A binder for this site on an ester cyclase from Burkholderiaceae had to cover a surface of mixed chemistry. Aromatic and aliphatic side chains lay among charged residues and stretches of backbone, so burying the oily parts risked depriving polar groups of water without offering them a new partner.

The target sequence was: MEHLHEMPHSPQRRLIVDFYRAIAAHDIELLRTVVSRDWQYIPAISNDQFGPDQLIPAFKRLASGLRKMKIDLLDVLVSDDRVAVRASVSGTQIGPIIGVAATSKPIKFAVHAFHEVKNGKIMRTWHLEDWLSVLQQIGRTP

The starting binder, a miniprotein of 65 residues, was: MKIKDFTFEELVEKIKELFKEEGDDVSDDILEDLVIFASNNPDLYNPDGDIDELFELFKVILGRR

Predicted complex (target, then binder):
Amino acid sequence: MEHLHEMPHSPQRRLIVDFYRAIAAHDIELLRTVVSRDWQYIPAISNDQFGPDQLIPAFKRLASGLRKMKIDLLDVLVSDDRVAVRASVSGTQIGPIIGVAATSKPIKFAVHAFHEVKNGKIMRTWHLEDWLSVLQQIGRTP
Amino acid sequence: MKIKDFTFEELVEKIKELFKEEGDDVSDDILEDLVIFASNNPDLYNPDGDIDELFELFKVILGRR
Repeated sequence: MEHLHEMPHSPQRRLIVDFYRAIAAHDIELLRTVVSRDWQYIPAISNDQFGPDQLIPAFKRLASGLRKMKIDLLDVLVSDDRVAVRASVSGTQIGPIIGVAATSKPIKFAVHAFHEVKNGKIMRTWHLEDWLSVLQQIGRTP
Repeated sequence: MKIKDFTFEELVEKIKELFKEEGDDVSDDILEDLVIFASNNPDLYNPDGDIDELFELFKVILGRR
């Protein structure tokens, strides 16, 4: 049997686990440590990319709006310098999220991402998040 | 003009201007979050779409007219 699967305790896996832990725990220092200064966050549909200076404050604002924010890593798959993640984000909306005032409603949404790891840091992230479902859950369906 | 014709910064500024023309001063943080997070969802964000359509979407999300 060849080594076609993720190795236990891979540095790439630990780095990605720390990335999601930092977001859920509001740990901005850890978050800045695990991503490259040249980190490129690439949303699923946009031709744009964002760096840490745009994304870290945005994650902080999101986390501040959710009580008991939890990110469940459902699958973490490592292949060379790539890490694929299937995750579920949950929490209770106790503050503003993307400008929508607190609804006190529980929310839960899917995140699918691919990460590129380079020089021990996350260099690139391709991200898809189910924000339409969030809007439906908080009563702001377009 | 198409959404894809703007950089992120240009898009935020243009949508802020559109809100101001209607007497509404939406903070940069809110507009930045809306653009960033909506672009993660193909049902909310169409780069080939008109910026006025994105502006109308943001008004619905924010509960504004």

All structures and binding changes here were computed, not measured, and reflect how a structure prediction model judged each variant's interface.

At the outset, the binder's second helix lay against target residues including F59, R61, I98 and W131. The following loop reached target I45 and L132, while the first and third helices met F50 and P142, respectively. Each design was built on the current lead, initially this starting binder, and compared with it.

The first design combined F8I, D33E and N40S, and the modelled interaction got much weaker. In the first helix, binder F8 had rested on target F50. In the second, D33 had formed a salt bridge with target R61, and N40 had hydrogen-bonded to target Y41 and E129. The variant could not be placed reliably, so the loss could not be traced to any one substitution.

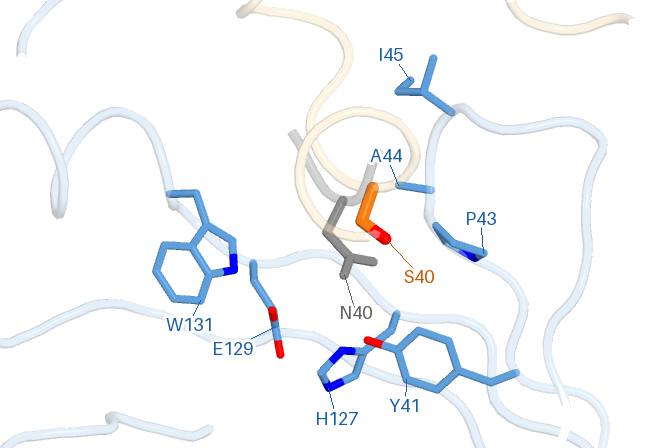
N40S is laid onto the earlier pose near target Y41, P43, H127 and E129, with the old side chain gray, the new one orange and target residues blue. These views use one predicted model apiece and draw its polar contacts as dashes; the text goes by what most predictions agree on, which may be fewer bonds.

Pairing D33E with N40H gave a poorer predicted binder. Binder E33 kept the salt bridge to target R61 and added a hydrogen bond to the backbone of I98. H40 still bonded to target Y41 and reached W131, but its backbone no longer paired with E129, and neighboring binder N41 lost its bond to target D130. The bulky ring may have disturbed the backbone pairing, although the two substitutions were not separated.

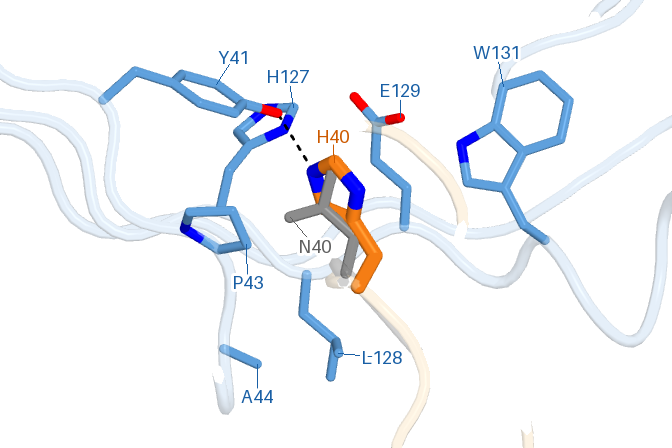
N40H is shown among target Y41, P43, H127, E129 and W131.

With F8Y and Y45F, predicted binding was essentially unchanged. Binder Y8 retained the contact with target F50 and extended to Q54, while loop residue 45 shifted from target S46 to I45. Elsewhere, binder E32 gained a salt bridge to target R61, and binder N41 lost its bond to target D130. These aromatic exchanges brought no net benefit, and the starting binder remained the current lead.

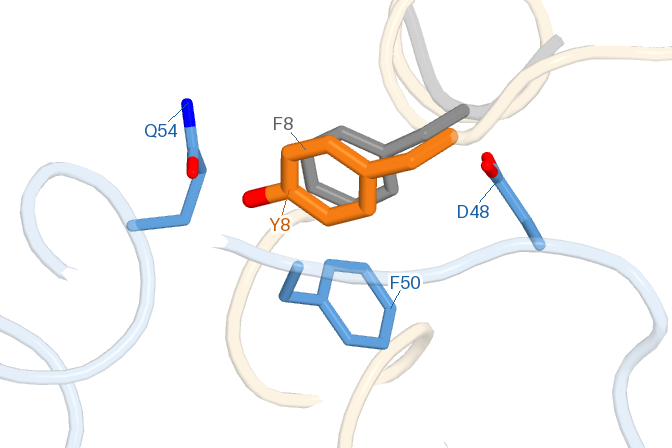
F8Y is shown beside target D48, F50 and Q54.

N40A, made alone, was computed to be strongly favorable. At the end of the second helix, alanine gave up the hydrogen bond to target Y41 and the contacts with P43, H127 and L128, but preserved the backbone pairing with E129. Binder P42 now also touched target L128. A small, nonpolar side chain probably let the backbones meet without burying an amide. Serine is small too, but it is polar and had come with other substitutions. This design became the current lead.

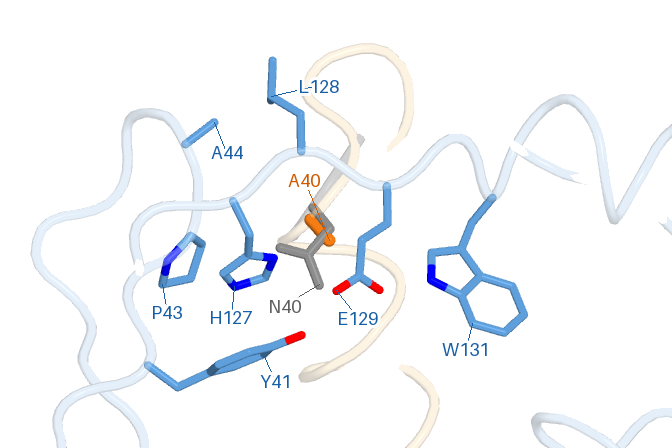
N40A is shown near target Y41, P43, L128 and E129.

When D33N, V35M and F37M were introduced into the second helix, the modelled interaction weakened sharply, leaving no dependable pose. Binder F37 had sat among target A58, F59, L62, I98 and W131, a hydrophobic pocket that flexible methionine might fill less well than a flat ring. D33N removed the charge facing target R61, whereas binder V35 had only grazed target F50. The first two changes in chemistry offered plausible explanations, but neither was isolated.

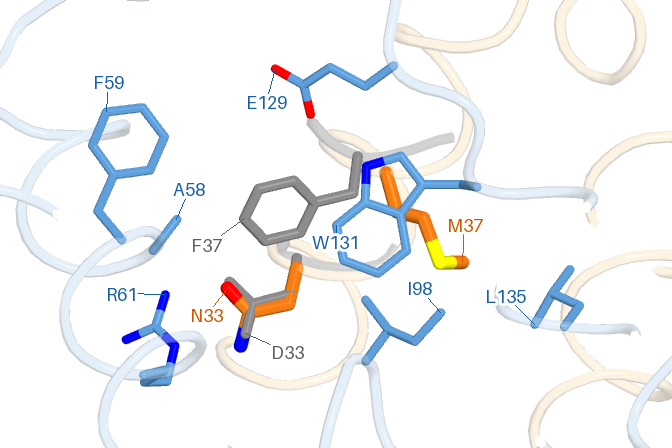
F37M and D33N are laid onto the earlier pose near target F59, R61, I98 and W131.

I30V with V60A left the modelled interaction about as strong as before. Binder residue 30, in the second helix, still met target G99, and residue 60, in the third, still met P142. Both contacts survived with smaller side chains, suggesting that the extra bulk contributed little. Neither substitution was kept.

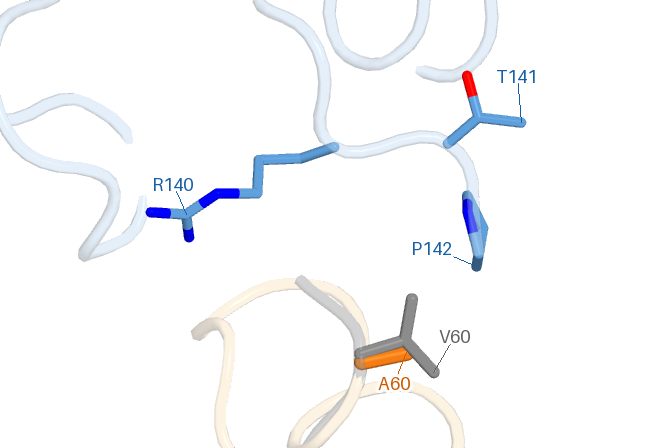
V60A is shown beside target R140, T141 and P142.

The combination of L34F and F37E produced a far poorer predicted binder, with no trustworthy placement on the target. Binder L34 had lain against target I98, next to the pocket occupied by F37. Glutamate there would bring a charge into hydrophobic surroundings, normally a costly move, and the larger F34 might have added crowding. Both designs that replaced F37 had fared badly, though each contained other changes.

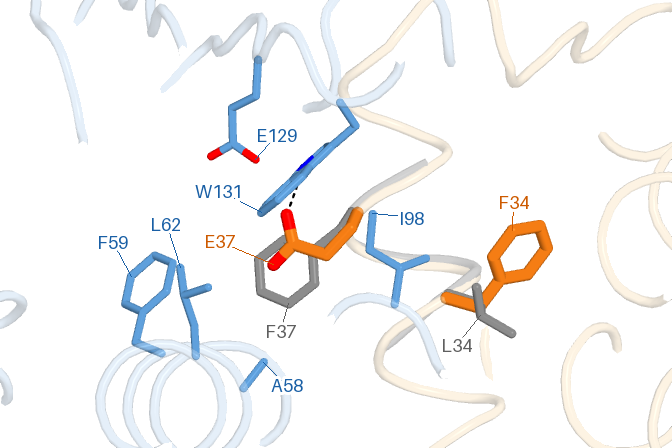
F37E and L34F are shown with target F59, L62, I98 and W131.

Together, D33Q, P47E and L62H were computed to be highly unfavorable, and the binder's position became uncertain. Glutamine could not reproduce the salt bridge from binder D33 to target R61. In the loop, binder P47 had contacted target I45 and S46, and in the third helix, binder L62 had covered target G99. Losing the charge pair, the rigid proline or the nonpolar cover could each have contributed.

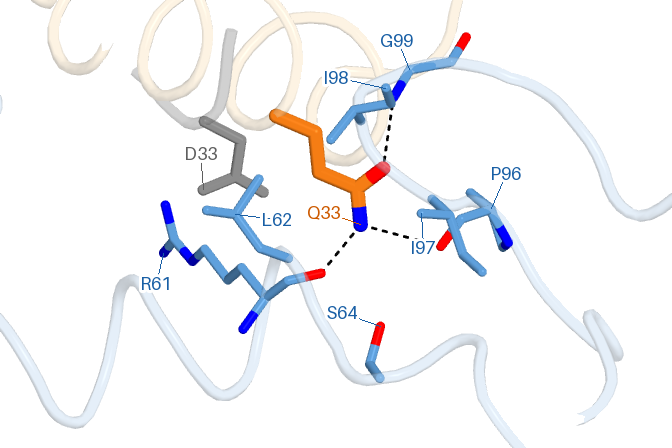
D33Q is shown near target R61, L62, I98 and G99.

The ninth design carried L11K and I30T, and the modelled interaction got stronger. In the first helix, binder L11 had made no consistent contact, but K11 formed a salt bridge with target D48. Binder T30 only brushed target G99, and binder D33 lost contact with target I98. The new charge pair was the likeliest source of the gain, though it was not tested alone. Both substitutions entered the current lead.

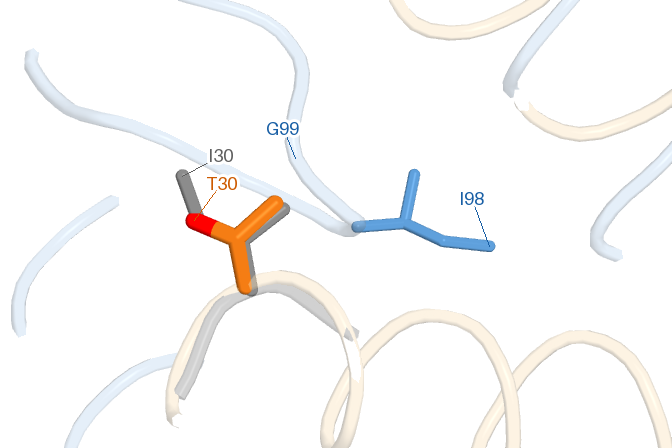
I30T is shown beside target I98 and G99.

D5E, L18M and N46S made no appreciable difference to predicted binding. Binder positions 5 and 46, in loops, and 18, in the first helix, had no persistent contact with the target before or after. Binder D33 regained target I98 and binder N41 bonded to target D130, but these indirect changes brought no advantage, and the current lead stood.

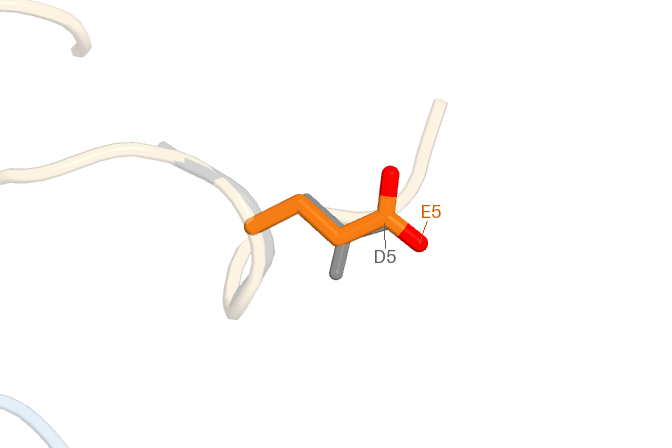
D5E is shown with no target residue close enough to be drawn.

On its own, D5E was also computed to be neutral. It lengthened an acidic side chain near the binder's amino terminus without changing its charge. Neither form engaged the target, and the substitution was set aside.

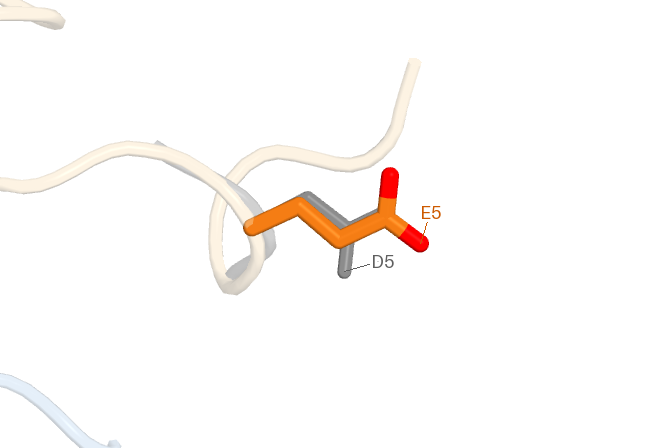
D5E appears without target residues, none being near enough to draw.

A38I, N41D and L57I together yielded a better predicted binder. At the start of the loop, binder N41 had only skimmed target residues 129 to 132, whereas D41 hydrogen-bonded to the backbone of W131 and L132 and lay against W131. A carboxylate is a good acceptor for backbone NH groups, which may have outweighed repulsion from nearby target D130.

Binder I38, in the second helix, lightly touched target W131 as well as I98, and I57, in the third, kept the contact with P142. Binder F37 gained a backbone hydrogen bond to target W131, while T30 and D33 settled against target G99 and I98. Credit could not be divided, and all three substitutions joined the current lead.

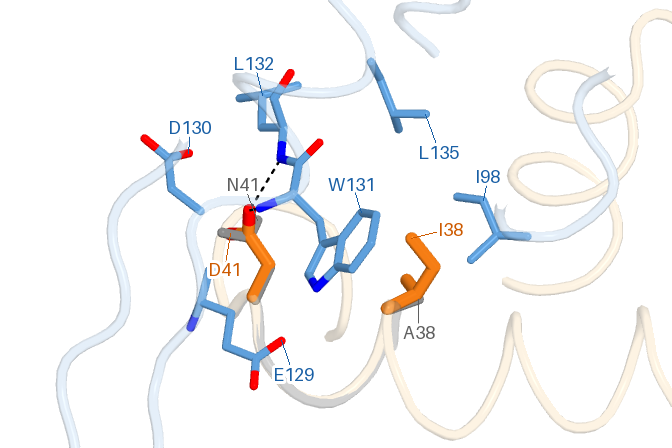
N41D and A38I are shown near target I98, D130, W131 and L132.

After E13K, the modelled interaction was neither stronger nor weaker to any notable degree. The substitution reversed a charge in the binder's first helix, but neither residue had a steady partner on the target, which probably explained the indifference. It was not retained.

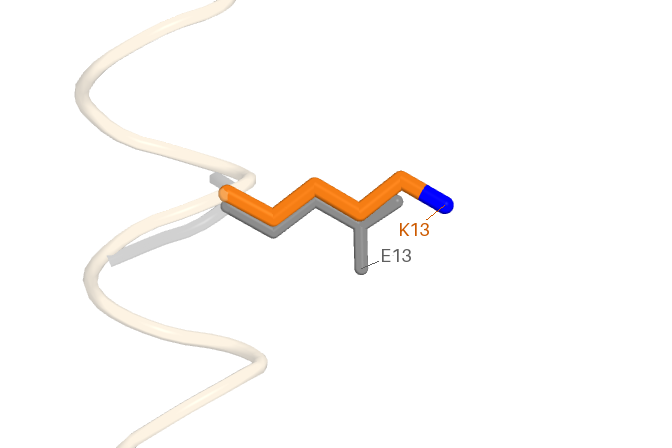
E13K is shown with no target residue within drawing distance.

F8L with D25E gave a comparable predicted binder. Leucine maintained the contacts that binder F8 made with target F50 and Q54, suggesting that this position did not require an aromatic ring. Binder loop residue 25 stayed clear of the target, and the current lead was unchanged.

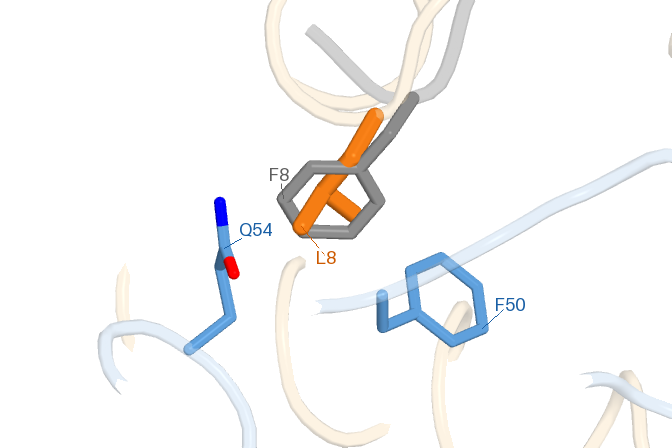
F8L is shown against target F50 and Q54.

F8H and L44Y, taken together, were computed to be unfavorable. Binder H8 kept target F50 but lost Q54. In the loop, L44 had nestled among target W131, L132, L135 and P142, and tyrosine lost the W131 contact. Binder I38 and I61 gained contacts with target W131 and P142, but binder P42 left target I45, and binder D43 approached the like charge of target D130. Tyrosine may have been too large for this spot, though the more polar H8 could also have been responsible.

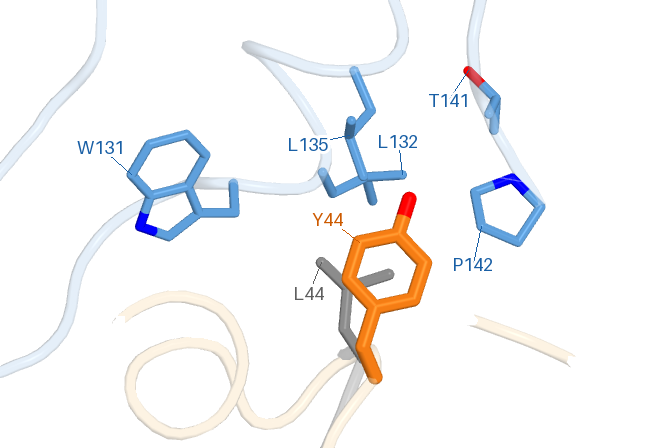
L44Y is shown among target W131, L132, L135 and P142.

Predicted binding held steady with L18M, E32T and R65N. Binder position 18 and the terminal position 65 made no lasting target contact, and second-helix residue 32 only grazed target R61 as either glutamate or threonine. Binder D33 picked up a contact with target A58 without evident benefit, and these substitutions were dropped.

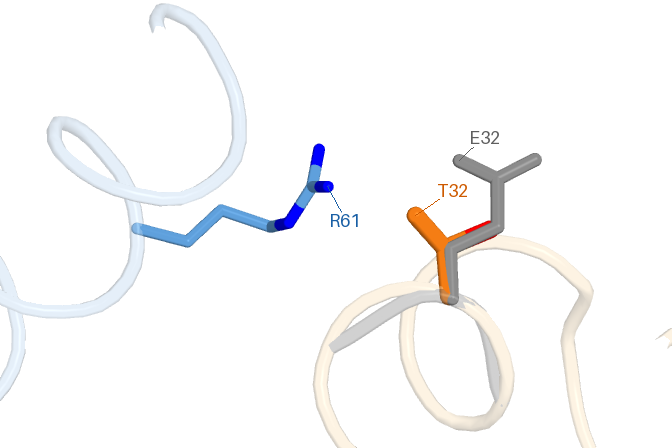
E32T is shown beside target R61.

The best design overall was therefore the twelfth, a far better predicted binder than the start, with a confidently modelled interface. It carried L11K, I30T, A38I, N40A, N41D and L57I.

Its sequence was: MKIKDFTFEEKVEKIKELFKEEGDDVSDDTLEDLVIFISADPDLYNPDGDIDELFEIFKVILGRR

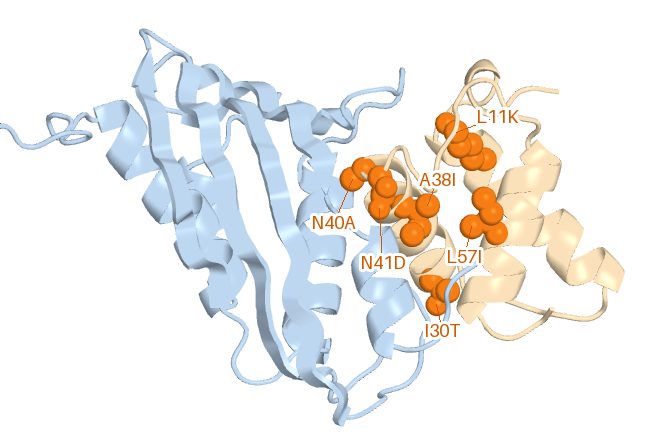
The whole final complex is shown with the target pale blue, the binder pale orange and the side chains that differ from the start as orange spheres.

The predictions favored a hydrophobic center, with binder F37 in the pocket lined by target F59, L62, I98 and W131, and binder L44 against target W131, L132 and L135. Beside it they favored alanine at binder position 40, whose backbone paired with target E129. This was the only gain tied to a single substitution. Aspartate at binder position 41 appeared to suit the backbone of target W131 and L132. Around the edge, the preferred design offered complementary charges, with binder D29 and D33 facing target R61 and binder K11 facing target D48.

Binder position 8 tolerated phenylalanine, tyrosine or leucine, positions 30 and 60 accepted smaller side chains, and changes away from the interface did little. Although the evidence came from combined substitutions, the predictions argued against replacing F37, removing the charge at 33, or placing bulky rings at 40 or 44.